Nanobody variants against a DUF5615 domain-containing protein

A tyrosine in a loop near the N-terminus marks the site considered here on a DUF5615 domain-containing protein from the Terrabacteria group. All structures and binding effects are computed, not measured.

Target sequence: MTRDNHEFTALYIKLYFDEDVSRKIMVNLRNRGYNVLHACEAEMLEKEDHEQLEFAIGQGRTVVTHNRDDFKELHKQYLDSERGHYGIIIAKRRRDNEIVIAKLLDLLNKVTASEIKSQLRYL

Starting nanobody: EVQLVESGGGLVQAGGSLRLSCAASGFTVSSSRMGWYRQAPGKQRVVVASILDLGNTKYPDSVKGRFTISRDNAKNTVYLQMNSLKPEDTAVYYCAKENFGINDLYHWGQGTQVTVSS

Predicted structure:
């Protein structure tokens, strides 16, 4: 038994949901077999957005957030300083979780971890 | 106790086909996230096929359309069908059980050598 510490090229995107994204969406995707971690599980509630991004980077995970403005600015700062990340997905806040789930599933099935590295995507 | 035993490797000519088998014990493959990985000399181990709990599959572009992962629940076995083999597919192939969680954990088999000659 060995632990995955970013030594392997991941085929599926590994997601990290910040506190604003519903845990129900996380549970749905996890039940479908996707690798998803939520801020509540990592004891990262109430941490600043830059701390959330840094945690996700340390985990090799793509951030999913509803916070467009702050994460768009963080993305720009990282590009300007030539620092990479494992992707940021900005999901529009929606009444129905099924809409967000469907859009995430479509992205996860079409995009690899390599393709989303250091990218900003909108859902 | 989780155990994975790969078989079916060997020497094959370019353009040929090979089917790898991974016999599992200590868990049920039908409800598990499983994958095939390969490692060429001097390279890191990389995924070439994955099958999720619900049965959907995913492949990197380098093998898409040529490799197919499947499972036989009655035999508790996972397969990798490899078609149109190329010399760059030469590697040790490993079956893996993937345990998703806060920390990802892998159970590996011992590996089976695949050598594709030109």
């Amino acid at each position: 038994m060995t632990r995955d510490n970013h030594e392997f090229t991941a085929l599926y995107i590994k997601l990290y949901f910040d506190e604003d994204v519903s845990r129900k969406i996380m549970v749905n995707l996890r039940n479908r077999g996707y690798n998803v971690l939520h801020a509540c599980e990592a004891e990262m509630l109430e941490k600043e957005d830059h701390e959330q991004l840094e945690f996700a980077i340390g985990q090799g995970r793509t951030v999913v957030t509803h916070n467009r403005d702050d994460f768009k600015e963080l993305h720009k700062q990282y590009l300007d300083s030539e620092r990479g990340h494992y992707g940021i997905i900005i999901a529009k806040r929606r009444r129905d979780n099924e809409i967000v789930i469907a859009k995430l599933l479509d992205l996860l099935n079409k995009v690899t971890a390599s393709e989303i590295k250091s990218q900003l995507r909108y859902l | 106790e989780v155990q994975l035993v790969e078989s079916g490797g060997g020497l094959v000519q370019a353009g040929g086909s090979l089917r790898l088998s991974c016999a599992a014990s200590g868990f049920t493959v039908s409800s598990s996230r499983m994958g095939w990985y390969r490692q060429a000399p001097g390279k890191q181990r990389v995924v070439v096929a994955s099958i999720l709990d619900l049965g959907n599959t995913k492949y990197p572009d380098s093998v898409k359309g040529r490799f197919t992962i499947s499972r036989d629940n009655a035999k508790n076995t996972v397969y990798l069908q490899m078609n149109s083999l190329k010399p760059e597919d030469t590697a040790v192939y490993y079956c893996a059980k993937e345990n998703f969680g806060i920390n990802d954990l892998y159970h590996w088999g011992q590996g089976t050598q695949v050598t594709v000659s030109s």

Numbering is sequential along each chain and follows no antibody scheme. Residues belong to the nanobody unless assigned to the target. Each design is made from, and compared with, the incumbent, meaning the best sequence so far.

1. R33P replaces an arginine in CDR1 whose contacts are unknown, because the starting nanobody cannot be placed reliably. The mutation is expected to help and is kept. Pro33 only grazes target Gly33, so the benefit may come from stiffening the loop or removing a bulky charge.

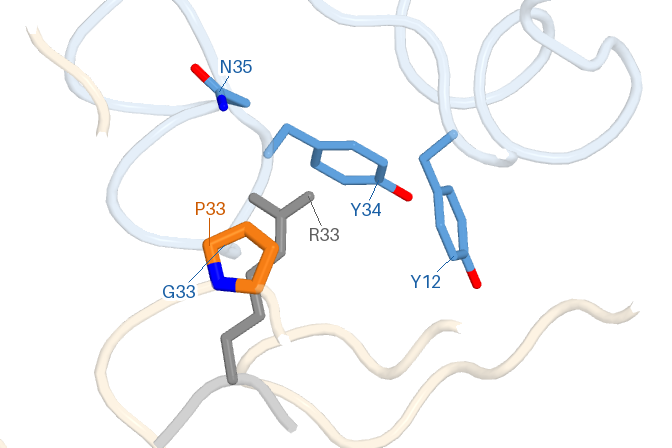
R33P, with the old side chain in gray, the new one in orange, and target Tyr12, Gly33, Tyr34 and Asn35 in blue. Dashes in these pictures mark polar contacts in a single prediction; some don't hold up in repeat predictions, and the text doesn't count them.

2. Y59M in CDR2 accompanies L105Y in CDR3. Tyr59 brushes target Leu11, and Leu105 scarcely reaches target Lys14 and Gln59. This design is predicted to bind much more tightly and becomes the incumbent. Met59 stays peripheral, while Tyr105 rests against target Arg3. Aromatic rings pair well with arginine, although neither mutation is tested alone.

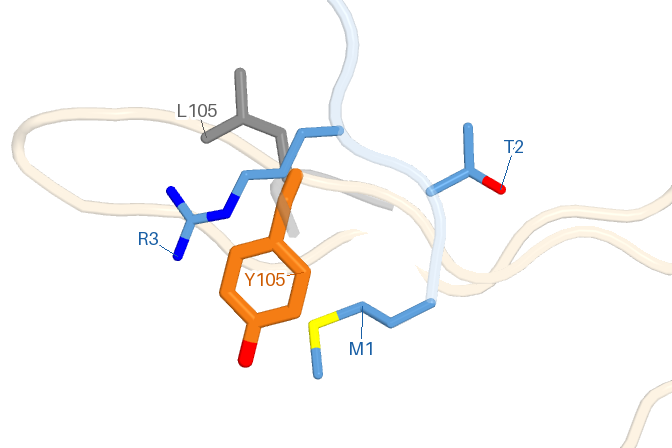
L105Y near target Met1, Thr2 and Arg3, with the old binder laid onto the new pose.

3. L52W and D53N alter CDR2, where Leu52 lies against target Tyr12 and Tyr34, and Asp53 against target Arg32 and Gly33. The pair is computed to be strongly unfavorable. Trp52 keeps both tyrosine contacts and hydrogen-bonds to the target Gly33 backbone, but Asn53 makes only glancing contact. Thr57 loses its backbone bond to target Tyr12, suggesting that the larger ring displaces CDR2.

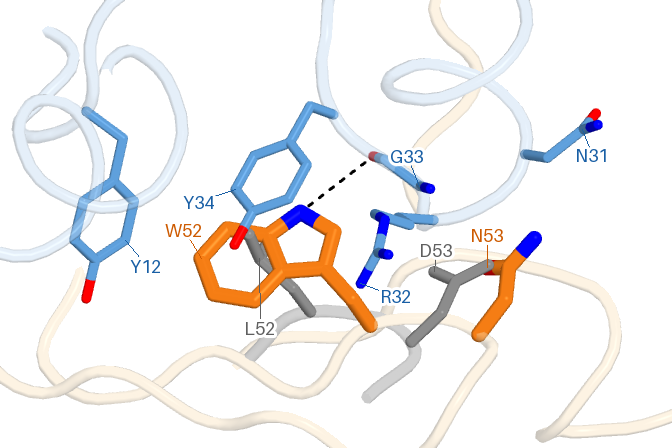
L52W and D53N beside target Tyr12 and Asn31 through Tyr34.

4. D53Q and K58F also fall in CDR2. Asp53 contacts target Arg32 and Gly33, while Lys58 lies along target Leu11 and Tyr12 and hydrogen-bonds to the backbone of target Leu108 and Asn109. A weaker binder is expected. Gln53 gains bonds to the target backbone, and Phe58 adds target Thr112. The ring cannot supply the lysine's hydrogen bonds and may be too rigid here.

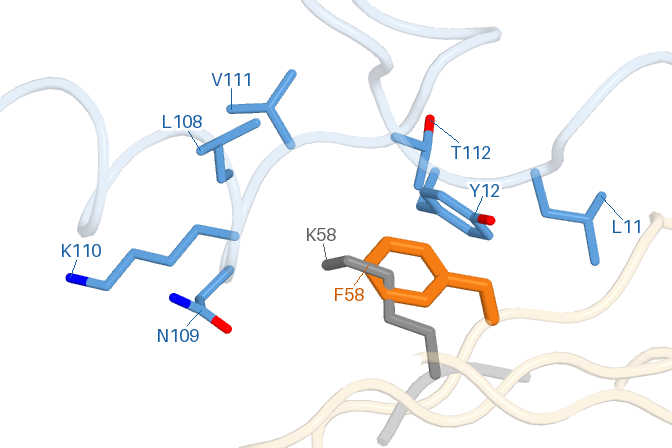
K58F among target Leu11, Tyr12 and Leu108 through Thr112.

5. I102P and N103Y change CDR3. Ile102 touches target Leu37 and bonds through its backbone to target Gln59, which Asn103 skims. By the model, this design is less likely to bind. Tyr103 remains marginal, and Pro102 keeps the leucine contact without the hydrogen bond, possibly because proline constrains the loop.

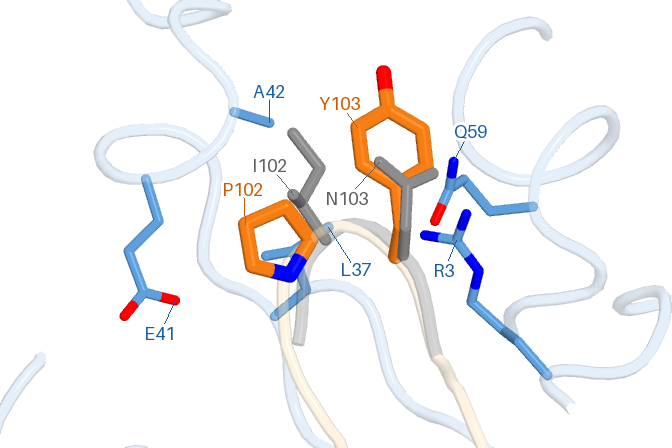
I102P and N103Y near target Leu37, Ala42 and Gln59.

6. N56S and D104S shorten polar residues in CDR2 and CDR3. Asn56 hydrogen-bonds to target Tyr34, while Asp104 forms salt bridges with target Lys14 and Arg61 and bonds to target Asn35. The mutations are expected to hurt considerably. Ser56 bonds to target Tyr12 instead, and Ser104 retains only a hydrogen bond to target Lys14. Lost charge pairing is a plausible cause, though either mutation could contribute.

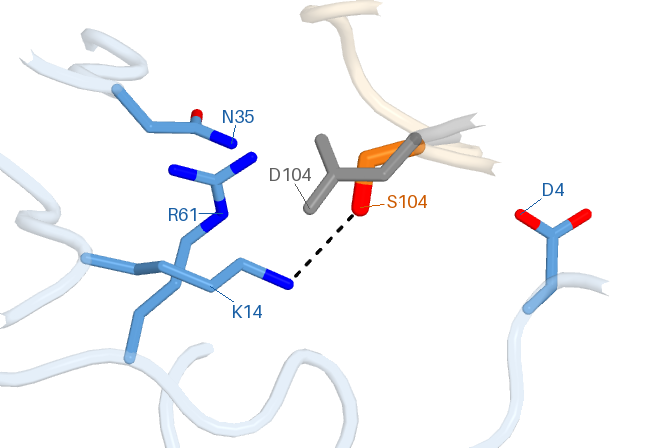
D104S with target Lys14, Asn35 and Arg61.

7. L52K and Y106R introduce positive charges. Leu52 sits against target Tyr12 and Tyr34, whereas Tyr106 in CDR3 hardly meets the target's N-terminus. Predicted binding is much weaker. No reliable pose emerges, so contacts cannot explain the result, though lysine may be poorly tolerated so near target Arg32.

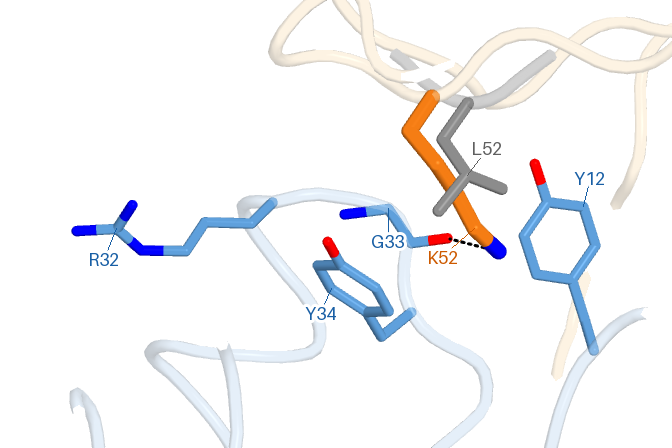
L52K with target Tyr12, Arg32, Gly33 and Tyr34.

8. I102P alone replaces the isoleucine that meets target Leu37 and Gln59. It is computed to be highly unfavorable. Pro102 preserves both contacts, including the backbone bond, and adds target Ala42. The contacts thus offer no explanation, and the cost may lie in loop conformation.

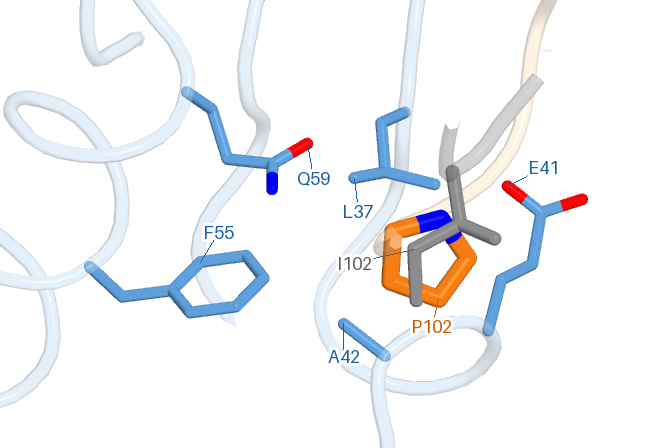
I102P beside target Leu37, Ala42, Phe55 and Gln59.

9. Y105W enlarges the CDR3 ring that rests on target Arg3. The design is predicted to bind more weakly. Trp105 finds no steady partner, Phe100 leaves target Tyr34, and Ile102 leaves target Leu37. The indole may shift the surrounding loop.

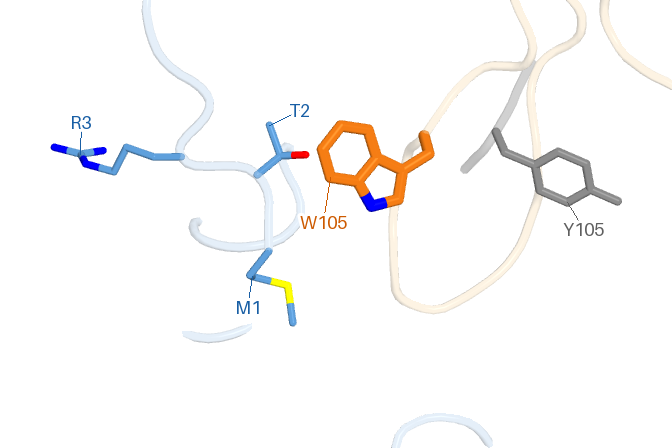
Y105W near target Met1, Thr2 and Arg3.

10. F100V is combined with I102P in CDR3. Phe100 covers target Tyr34 and Asn35, and Ile102 contacts target Leu37 and Gln59. Binding is far less likely, by the model. Pro102 keeps those partners, but Val100 reaches only target Asn35. Losing the aromatic contact may matter, although the proline alone could account for the outcome.

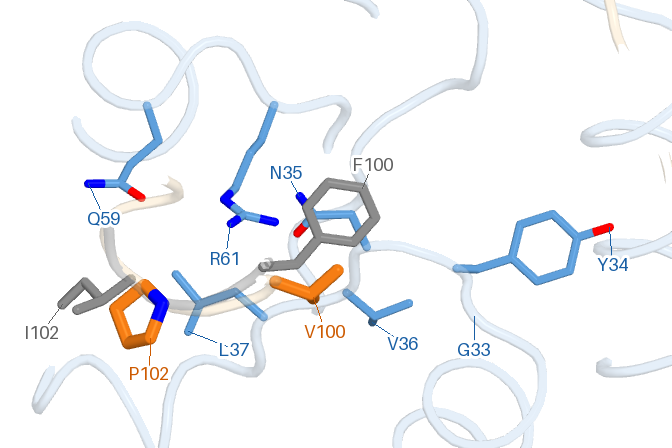
F100V and I102P along target Tyr34, Asn35, Leu37 and Gln59.

11. L54E is paired with K58F in CDR2. Leu54 leans on target Arg32, and Lys58 spans target Leu11, Tyr12, Leu108 and Asn109. This is expected to be a much weaker binder. Glutamate could in principle pair with the arginine, but the complex has no dependable geometry, leaving the cause unresolved.

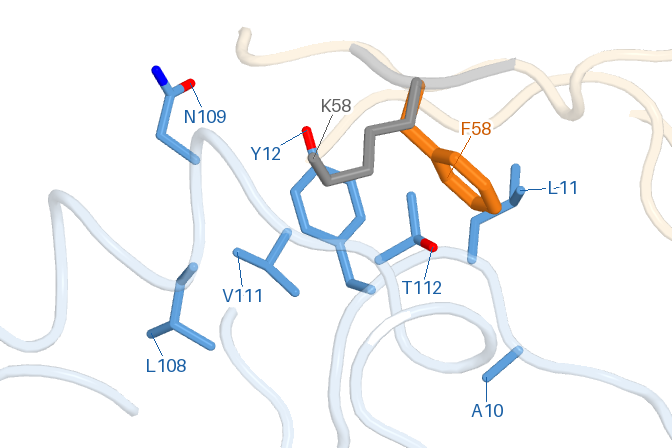
K58F, laid onto the earlier design's pose, near target Leu11, Tyr12, Leu108 and Asn109.

12. K58M and Y106K come together. Lys58 contacts target Leu11 and Tyr12 and bonds to the target backbone at Leu108 and Asn109, while Tyr106 grazes target Met1, Thr2 and Asp4. The pair is computed to be favorable and gives the new incumbent. Met58 nestles among target Leu11, Tyr12, Asn109 and Thr112, whereas Lys106 only brushes target Thr9. In the framework, Tyr37 gains a bond to the target Thr9 backbone, and Val46 replaces Arg45 and Trp108 against target Phe8. Flexible methionine probably suits its partly nonpolar surroundings, but the credit cannot be divided.

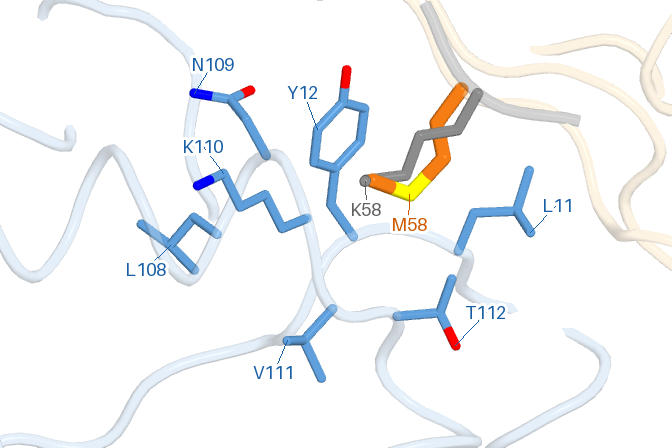
K58M among target Leu11, Tyr12, Asn109 and Thr112.

13. N56Y replaces a CDR2 amide that now hydrogen-bonds to target Tyr12, Tyr34 and Asn109. It is expected to hurt greatly. Tyr56 presses against target Asn109 and bonds to target Tyr12 only through backbone. A bulky ring apparently cannot reproduce the compact polar network.

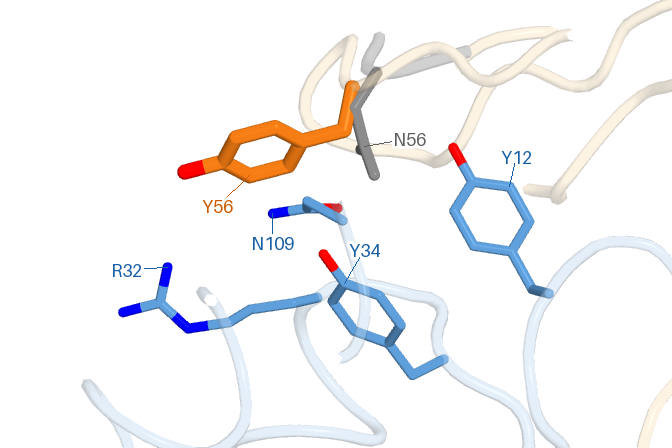
N56Y with target Tyr12, Tyr34 and Asn109.

14. L54V and F100S shrink Leu54, which touches target Arg32, and Phe100, which covers target Tyr34 and Asn35. The variant is predicted to bind far more weakly. Val54 keeps its partner, while Ser100 hydrogen-bonds to target Asn35 but loses the tyrosine. Tyr37 also releases target Thr9. The missing ring is a likely contributor, though its effect is not isolated.

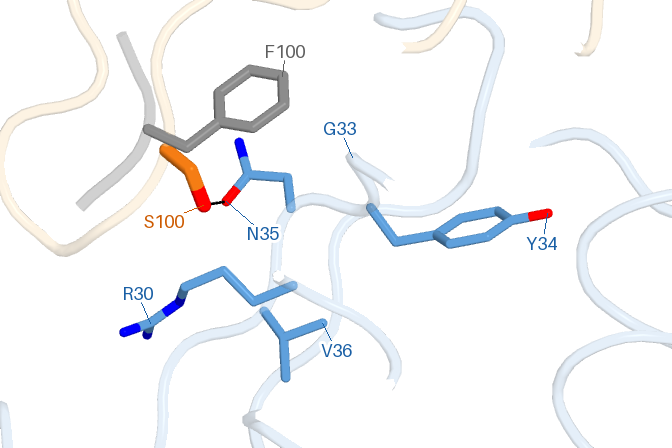
F100S beside target Gly33, Tyr34 and Asn35.

15. L54I and F100W make conservative exchanges at the same contacts with target Arg32, Tyr34 and Asn35. By the model, the design is less likely to bind. Both new residues retain their partners, but Pro33 and Asp53 lose target Gly33, and Val47 loses target Ala10. The altered shapes may disturb how the nanobody sits.

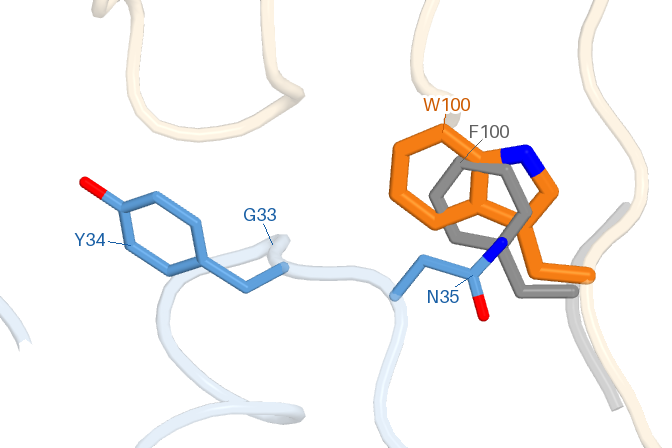
F100W against target Gly33, Tyr34 and Asn35.

16. M58V shortens the CDR2 side chain lying among target Leu11, Tyr12, Asn109 and Thr112. The mutation is computed to be very unfavorable. The nanobody can no longer be placed reliably, perhaps because short, branched valine cannot span the space that lysine and methionine occupy.

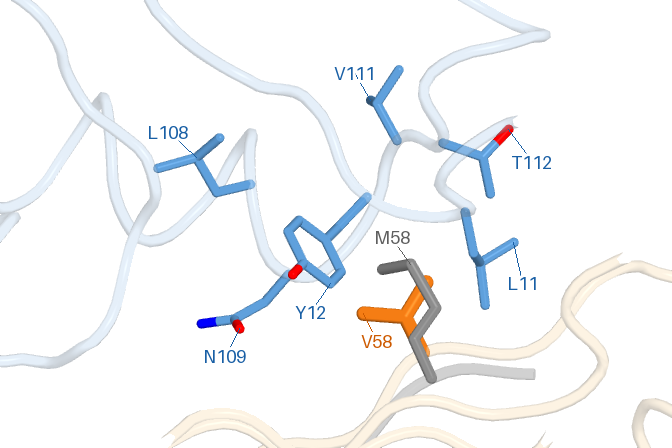
M58V with target Leu11, Tyr12, Asn109 and Thr112.

Design 12 is the best overall. It carries R33P, K58M, Y59M, L105Y and Y106K, has a confidently modelled interface, and is expected to be a far stronger binder than the start.

Final sequence: EVQLVESGGGLVQAGGSLRLSCAASGFTVSSSPMGWYRQAPGKQRVVVASILDLGNTMMPDSVKGRFTISRDNAKNTVYLQMNSLKPEDTAVYYCAKENFGINDYKHWGQGTQVTVSS

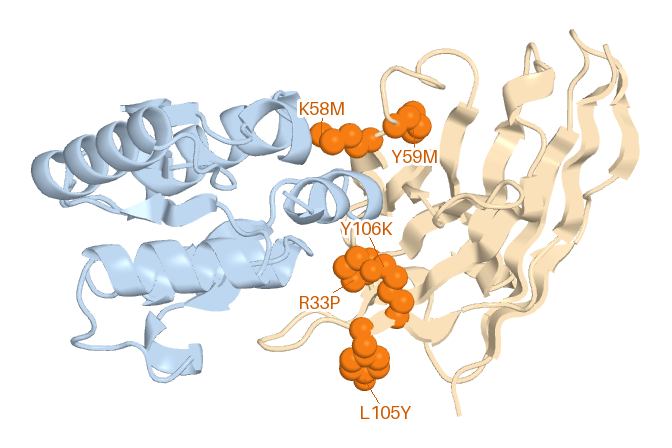
The final complex, with the target in pale blue, the binder in pale orange and side chains that differ from the start as orange spheres.

The predictions favor an interface carried by CDR2 and CDR3, supported by framework Tyr37, Val46 and Val47 along target Phe8 to Leu11. Around target Tyr12 and Tyr34, they favor leucine at binder position 52, a compact hydrogen-bonding amide at 56 and a long, flexible side chain such as methionine at 58. Pro33 and Leu54 suit the neighboring target Gly33 and Arg32. In CDR3, the preferred residues are phenylalanine at 100, isoleucine at 102, tyrosine at 105 and an aspartate at 104 facing target Lys14 and Arg61. The preferences at 52, 54, 100 and 104 rest on paired mutations and are less certain. Single mutations argue most directly against tyrosine at 56, valine at 58, proline at 102 and tryptophan at 105.